# Fitting a minibinder to cytochrome C

How can a small protein cover a surface where aromatic and proline rings lie among charged side chains and exposed loop backbone? Burying the rings is generally favorable, but polar groups taken out of water need new partners. That was the problem posed by this site on cytochrome C from Pseudomonadota.

The target sequence: MNARCLSLLVIAGTTLATQAADLNAGKAKSEQVCASCHNVDGNSTNPQYPVLAGQHGDYIARALHDYQTGVRTNAIMAGMAKPLTKDDIANLADWFASQQSGLNMKR

The starting minibinder: SLFGLNLKSGYPEQYLMQELEMFFLQAKYISQFKQGGKLSEEQYEKIAKNYIEEAREDIREEAAEDGISPKKYLAVVDELEKWILSQ

A model of the two together, with the target as the first chain:
Amino acid sequence: MNARCLSLLVIAGTTLATQAADLNAGKAKSEQVCASCHNVDGNSTNPQYPVLAGQHGDYIARALHDYQTGVRTNAIMAGMAKPLTKDDIANLADWFASQQSGLNMKR
Amino acid sequence: SLFGLNLKSGYPEQYLMQELEMFFLQAKYISQFKQGGKLSEEQYEKIAKNYIEEAREDIREEAAEDGISPKKYLAVVDELEKWILSQ
């Protein structure tokens, strides 16, 4: 590849690779921490736990951060959010936002 | 606009509007459990009331964080409460 084509591929490839890594890492973190309450894709089947699938990623990221800092109170979610890194939060937000929501079900 | 609430977009107001959107969708989800016969009337009322109280708490906390009065948003939650308890 010539230098100009290589530069474009690197920029585009970096963007694509970062996006793909974020989604894979978000799924893995969801499986470890979130899935028992929200399901891995965020389509909770328990009405006590919110459906996260398809929600706005910036909303999810802000809510998790605010649980960590104590701005947003909930004893369970504060405990779940406390060990999450900034990367974990970003990856979870991207993962859940990319999922298809079951909230648009009939009936 | 949610329950007649028409707010200009902006970072602080946008987040609280996303909160309200989440509350409405989740309330609809909870109501489907009653409509599907998965919850008794007593169980439904308890889950719905608990959810509404959490929604109020979240609005107060996030509005305070953003330096915004929660009043308009709490009024919308009051309407949501009437709706969910009438299901």

The binder's first helix ran past target Y59, P50 and P47, while its second faced target R62, R72 and T73. Each trial made one or more swaps in the best design so far. All the structures and outcomes here came from computed predictions of the interface, and none was measured.

## Trial 1: Y15→F, Q32→M, E54→L, E62→N

Together, Y15→F, Q32→M, E54→L and E62→N made binding far less likely, by the model. The swaps removed groups that had hydrogen-bonded to target R72 and N74 and formed salt bridges with R62 and R72. The variant could not be placed reliably, so the cause stayed unclear.

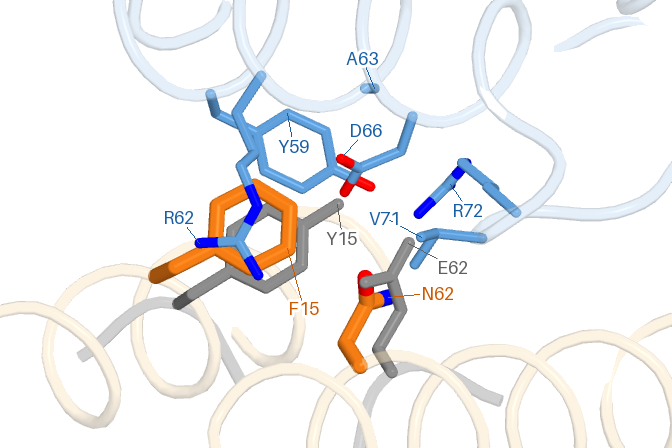
Y15→F and E62→N near target Y59, R62 and R72, with old side chains gray, new ones orange and target residues blue. The close-ups each come from a single predicted structure, whose polar contacts are dashed; the text follows the consensus of the predictions, so the two can differ.

## Trial 2: L25→D

L25→D raised the predicted likelihood of binding and was kept. This first-helix leucine had rested against target L103, whereas aspartate hydrogen-bonded to target Q55, suggesting that the spot suited a polar partner. Binder Y29 also gained contact with target P47.

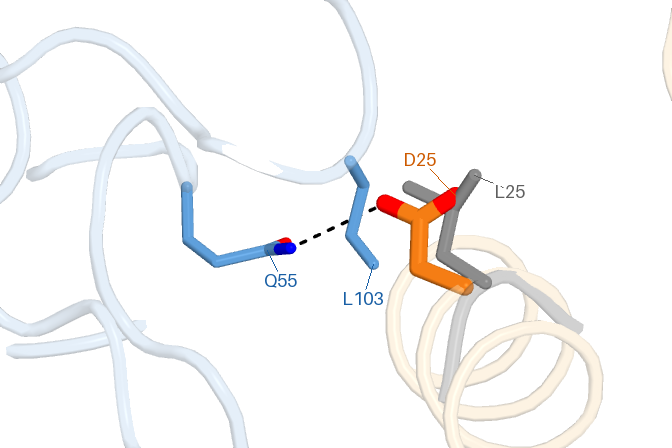
L25→D beside target Q55 and L103.

## Trial 3: E61→G

With E61→G, the model found binding less likely. From the second helix, glutamate had lain against target R72 and T73 and hydrogen-bonded to T73's side chain and backbone. Glycine only grazed target V71, probably leaving that loop poorly held. Binder Q14 and Q18 also lost hydrogen bonds to target D58.

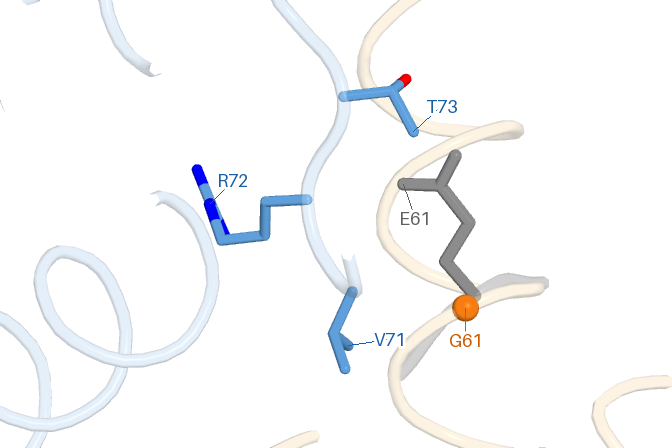
E61→G beside target V71, R72 and T73.

## Trial 4: E19→Q

E19→Q lowered the modelled chance of binding. Glutamine still packed against target Y59, but lost the hydrogen bond to it and the salt bridge to target R72. Binder E62 lost its bridge to that arginine too. Since the side chains are similar in size, charge probably mattered.

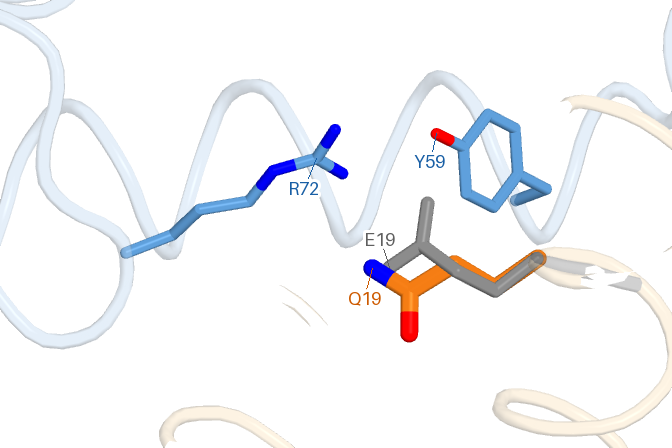
E19→Q with target Y59 and R72.

## Trial 5: Q14→K, Y15→F

Pairing Q14→K with Y15→F made the design more likely to bind, by the model, and both were carried forward. Lysine turned a hydrogen bond with target D58 into a salt bridge. Phenylalanine stayed against target Y59 and R62 but gave up tyrosine's hydrogen bond to R72. The charge pair may have driven the gain, though neither swap was tested alone.

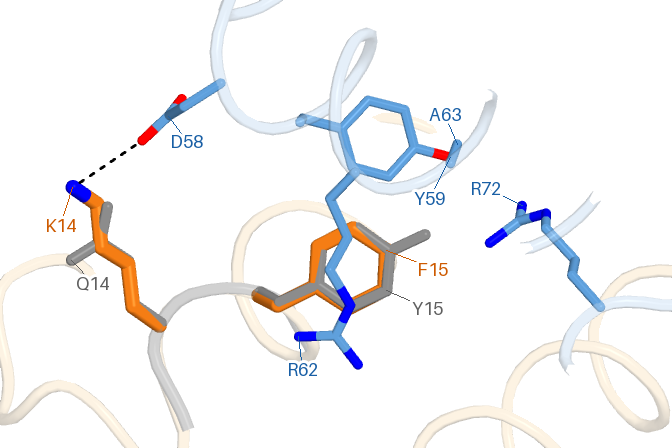
Q14→K and Y15→F near target D58, Y59, R62 and R72, with the old binder overlaid on the new pose.

## Trial 6: M22→A, D25→N, D58→G, E61→Q

After M22→A, D25→N, D58→G and E61→Q, binding was predicted to be less likely. Alanine no longer reached target P50 and Q55, asparagine lost the links to target Q55, M105 and R107, and glycine let go of target R72. Glutamine preserved glutamate's contacts, so the other swaps seemed likelier causes.

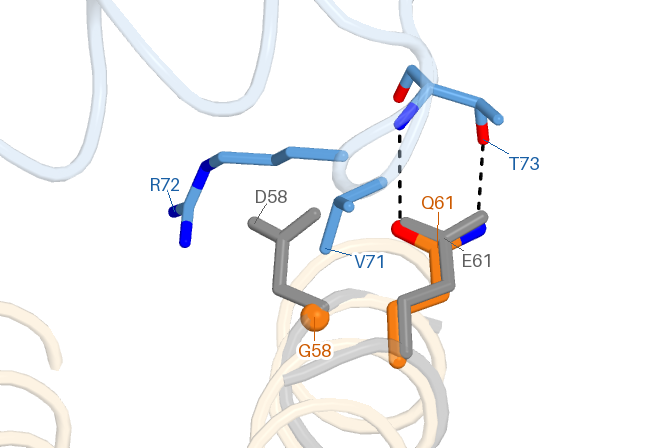
E61→Q and D58→G beside target V71, R72 and T73.

## Trial 7: D58→N

Binder D58→N left the computed chance of binding about the same and was not kept. Asparagine lost the salt bridge to target R72 but still leaned on it. Perhaps binder E19 and E62 already supplied enough negative charge there.

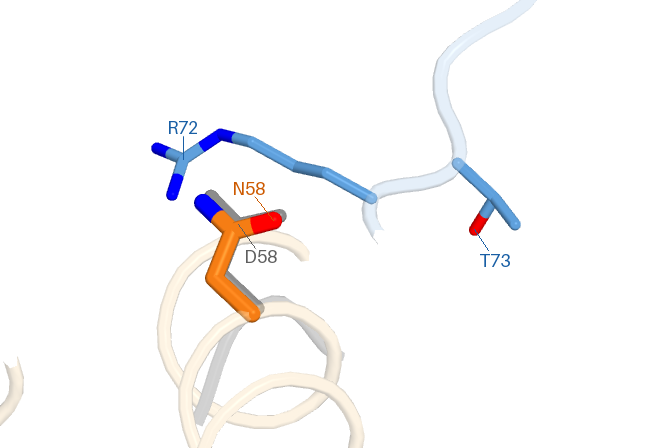
D58→N next to target R72 and T73.

## Trial 8: Y11→E, Q32→E, F33→I, I47→F

The model judged a design with Y11→E, Q32→E, F33→I and I47→F much less likely to bind. Binder F33 and I47 had both covered target P47, while binder Y11 and Q32 had made little contact. Reshaping that cover may have hurt, but no dependable pose emerged to show it.

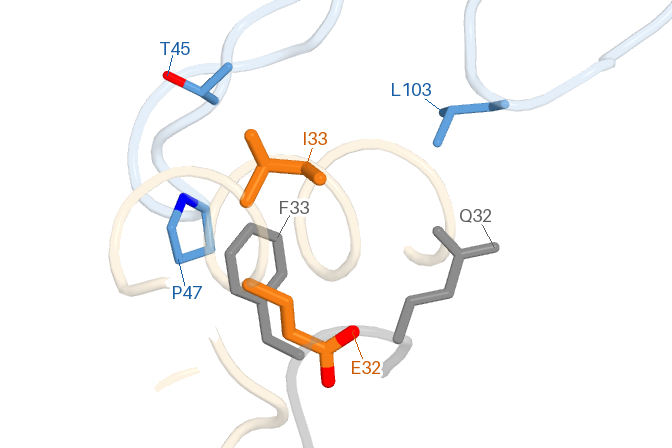
F33→I and Q32→E, overlaid on the earlier pose, near target T45, P47 and L103.

## Trial 9: Q32→D, E62→T

Q32→D with E62→T reduced the predicted likelihood of binding. Binder position 32 lost only a faint touch on target L103. The likelier cost lay at binder position 62, where short, neutral threonine could not replace glutamate's salt bridges to target R62 and R72. Hydrogen bonds to target Q55 and T73 also disappeared elsewhere.

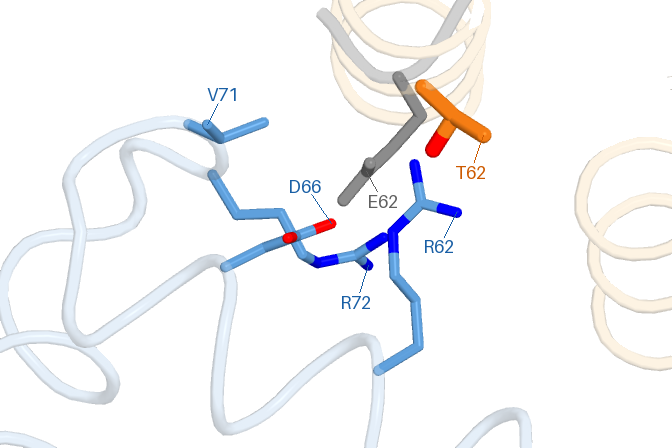
E62→T among target R62, D66 and R72.

## Trial 10: E21→G, E57→N, E61→N, D66→E

Binding became far less likely in the model with E21→G, E57→N, E61→N and D66→E. Binder position 21 lost its links to target H56 and R107, and binder positions 57 and 61 lost their hydrogen bonds to target T73, the shorter N61 bonding to target V71's backbone instead. Binder E66 kept a salt bridge to target R62, but binder E62 lost its own. These losses probably added up.

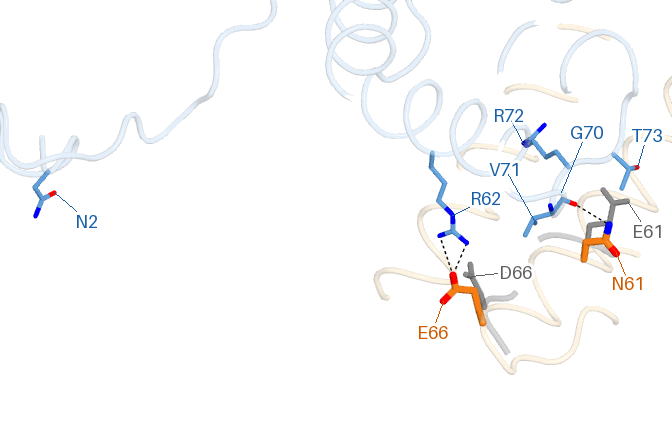
E61→N and D66→E near target R62, V71, R72 and T73.

## Trial 11: E19→R, E21→R, I30→T, E57→Q

E19→R, E21→R, I30→T and E57→Q sharply cut the modelled chance of binding. Binder E19 and E21 had paired with target R72 and R107, so reversing their charges plausibly caused repulsion. Without a trustworthy pose, the fate of the other two positions' contacts with target P47 and T73 was unknown.

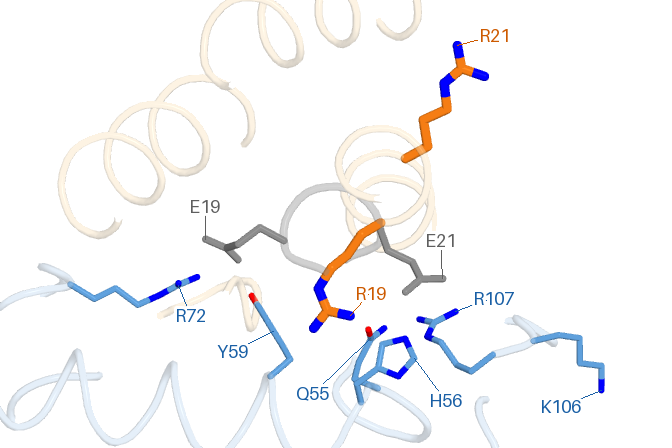
E19→R and E21→R, overlaid on the earlier pose, near target H56, Y59, R72 and R107.

## Trial 12: Q18→D

With Q18→D, the design was about as likely to bind as before, by the model, and glutamine stayed. Aspartate still rested on target H56 and Y59, but traded a hydrogen bond with target D58 for a close approach of like charges. The contacts did not explain why this was tolerated.

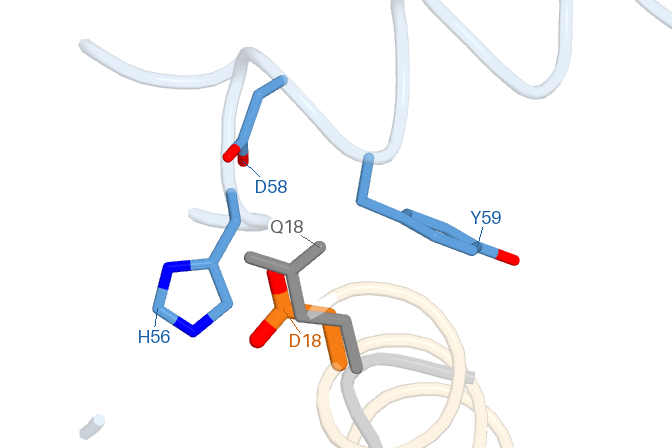
Q18→D beside target H56, D58 and Y59.

## Trial 13: Q26→L, I30→M

Q26→L and I30→M made binding less likely in the prediction. Leucine stayed against target P50 but could not make glutamine's hydrogen bonds to the backbone of target P47 and V51. That was the probable cost, since binder position 30 only brushed target P47 either way.

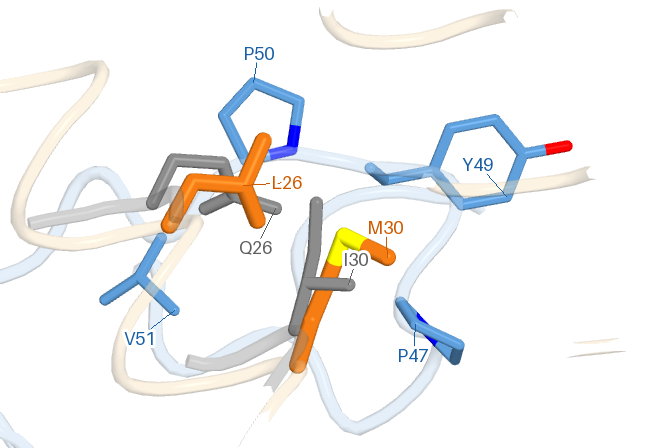
Q26→L and I30→M along target P47, P50 and V51.

## Trial 14: Q18→D, Q26→R, Y29→H, Q32→R

Combining Q18→D, Q26→R, Y29→H and Q32→R made binding more likely, by the model, and gave a new best design so far. Binder R26 hydrogen-bonded to the target backbone at Q48 instead of P47 and V51. Histidine bonded to it at N46 and Y49, where tyrosine had used S44 and N46. Binder R32 turned a glancing contact into backbone hydrogen bonds with target G102 and L103. As Q18→D had been neutral alone, the gain probably arose among the other three.

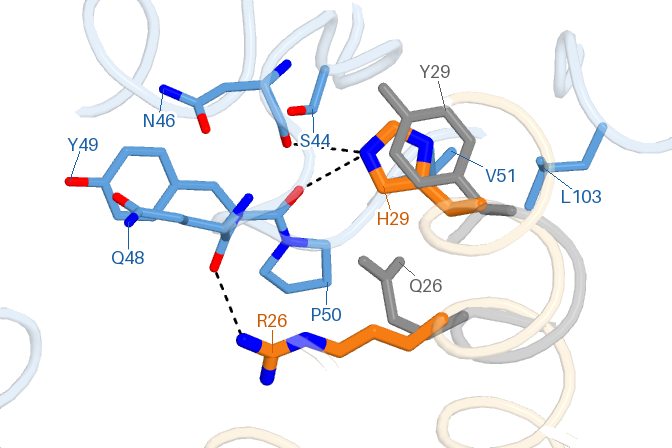
Y29→H and Q26→R along target S44, N46, Q48, Y49 and P50.

## Trial 15: F15→Y, I30→V, F33→W, I47→L

F15→Y, I30→V, F33→W and I47→L left the design much less likely to bind, and the model could not position it with confidence. Tyrosine had fitted against target Y59 and R62 earlier. The other three positions surrounded target P47, hinting that this patch was sensitive to side-chain shape.

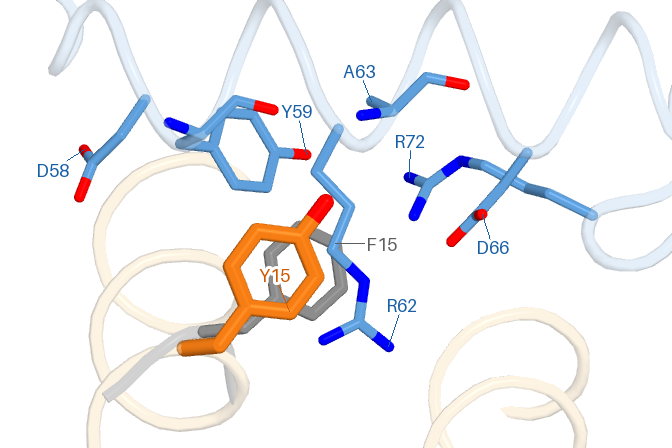
F15→Y, overlaid on the earlier pose, near target Y59, R62 and R72.

## Trial 16: F15→A, D18→Y, R32→Y, F33→Y

Under F15→A, D18→Y, R32→Y and F33→Y, the computed likelihood of binding fell steeply. The swaps took a ring away from target Y59 and R62, removed the arginine bonded to target G102 and L103, and added bulk near target H56 and P47. Any could have contributed, and the resulting pose was uncertain.

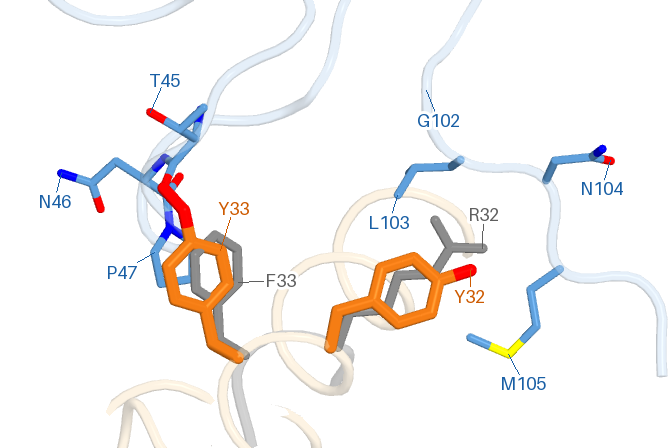
F33→Y and R32→Y near target P47, G102 and L103.

## Trial 17: K14→R, H29→F, D58→Y, E65→D

The model rated K14→R, H29→F, D58→Y and E65→D as a combination far less likely to bind. Phenylalanine lacked histidine's means of hydrogen-bonding to target N46 and Y49, and tyrosine put a bulky, neutral ring where an acid had met target R72. The other two swaps preserved charge. With no reliable structure, the cause remained open.

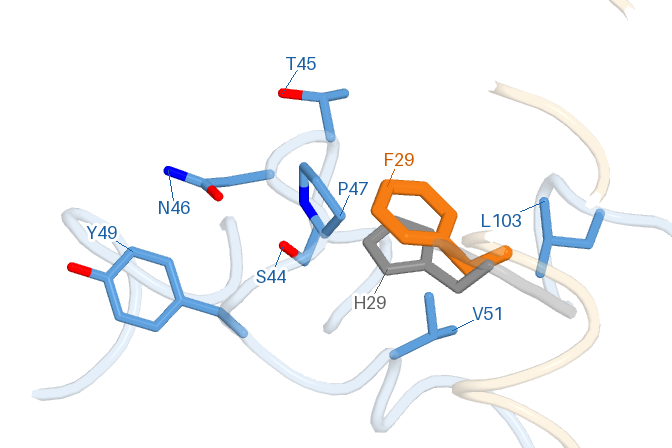
H29→F among target S44, N46, Y49 and V51.

## What this target wants from a binder

The overall best design came from trial 14 and carried Q14→K, Y15→F, Q18→D, L25→D, Q26→R, Y29→H and Q32→R. By the model, it was far more likely to bind than the start, and its interface was confidently predicted.

Its sequence: SLFGLNLKSGYPEKFLMDELEMFFDRAKHISRFKQGGKLSEEQYEKIAKNYIEEAREDIREEAAEDGISPKKYLAVVDELEKWILSQ

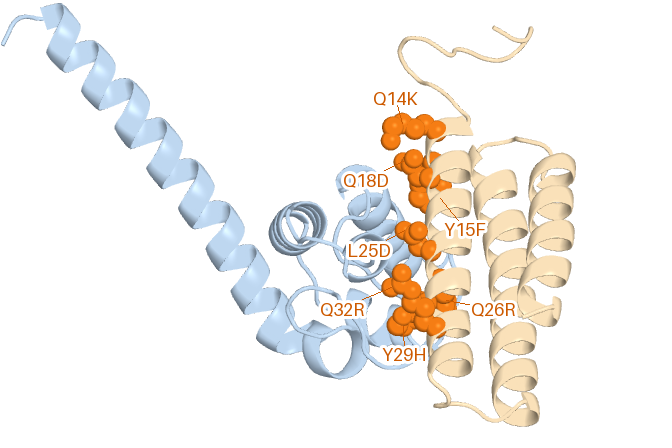
The final complex, with the target pale blue, the binder pale orange and side chains that differ from the start as orange spheres.

The predictions favored nonpolar cover for the target's rings, with binder F15 and M22 against target Y59, and binder F33 and I47 against target P47. They also favored complementary charges: glutamates at binder positions 19 and 62 for the target's R62 and R72 patch, and probably lysine at binder position 14 for target D58. Hydrogen bonds completed the fit, from binder D25 to target Q55, from binder E61 to target T73, and from binder R26, H29 and R32 to exposed target backbone.

Binder positions 18 and 58 each tolerated a modest polar swap. The predictions argued against neutralizing binder E19 or shortening E61. Less certainly, because the swaps came in groups, they also disfavored removing the charge of binder E62, replacing backbone-bonding side chains with nonpolar ones, and reshaping the cluster around target P47.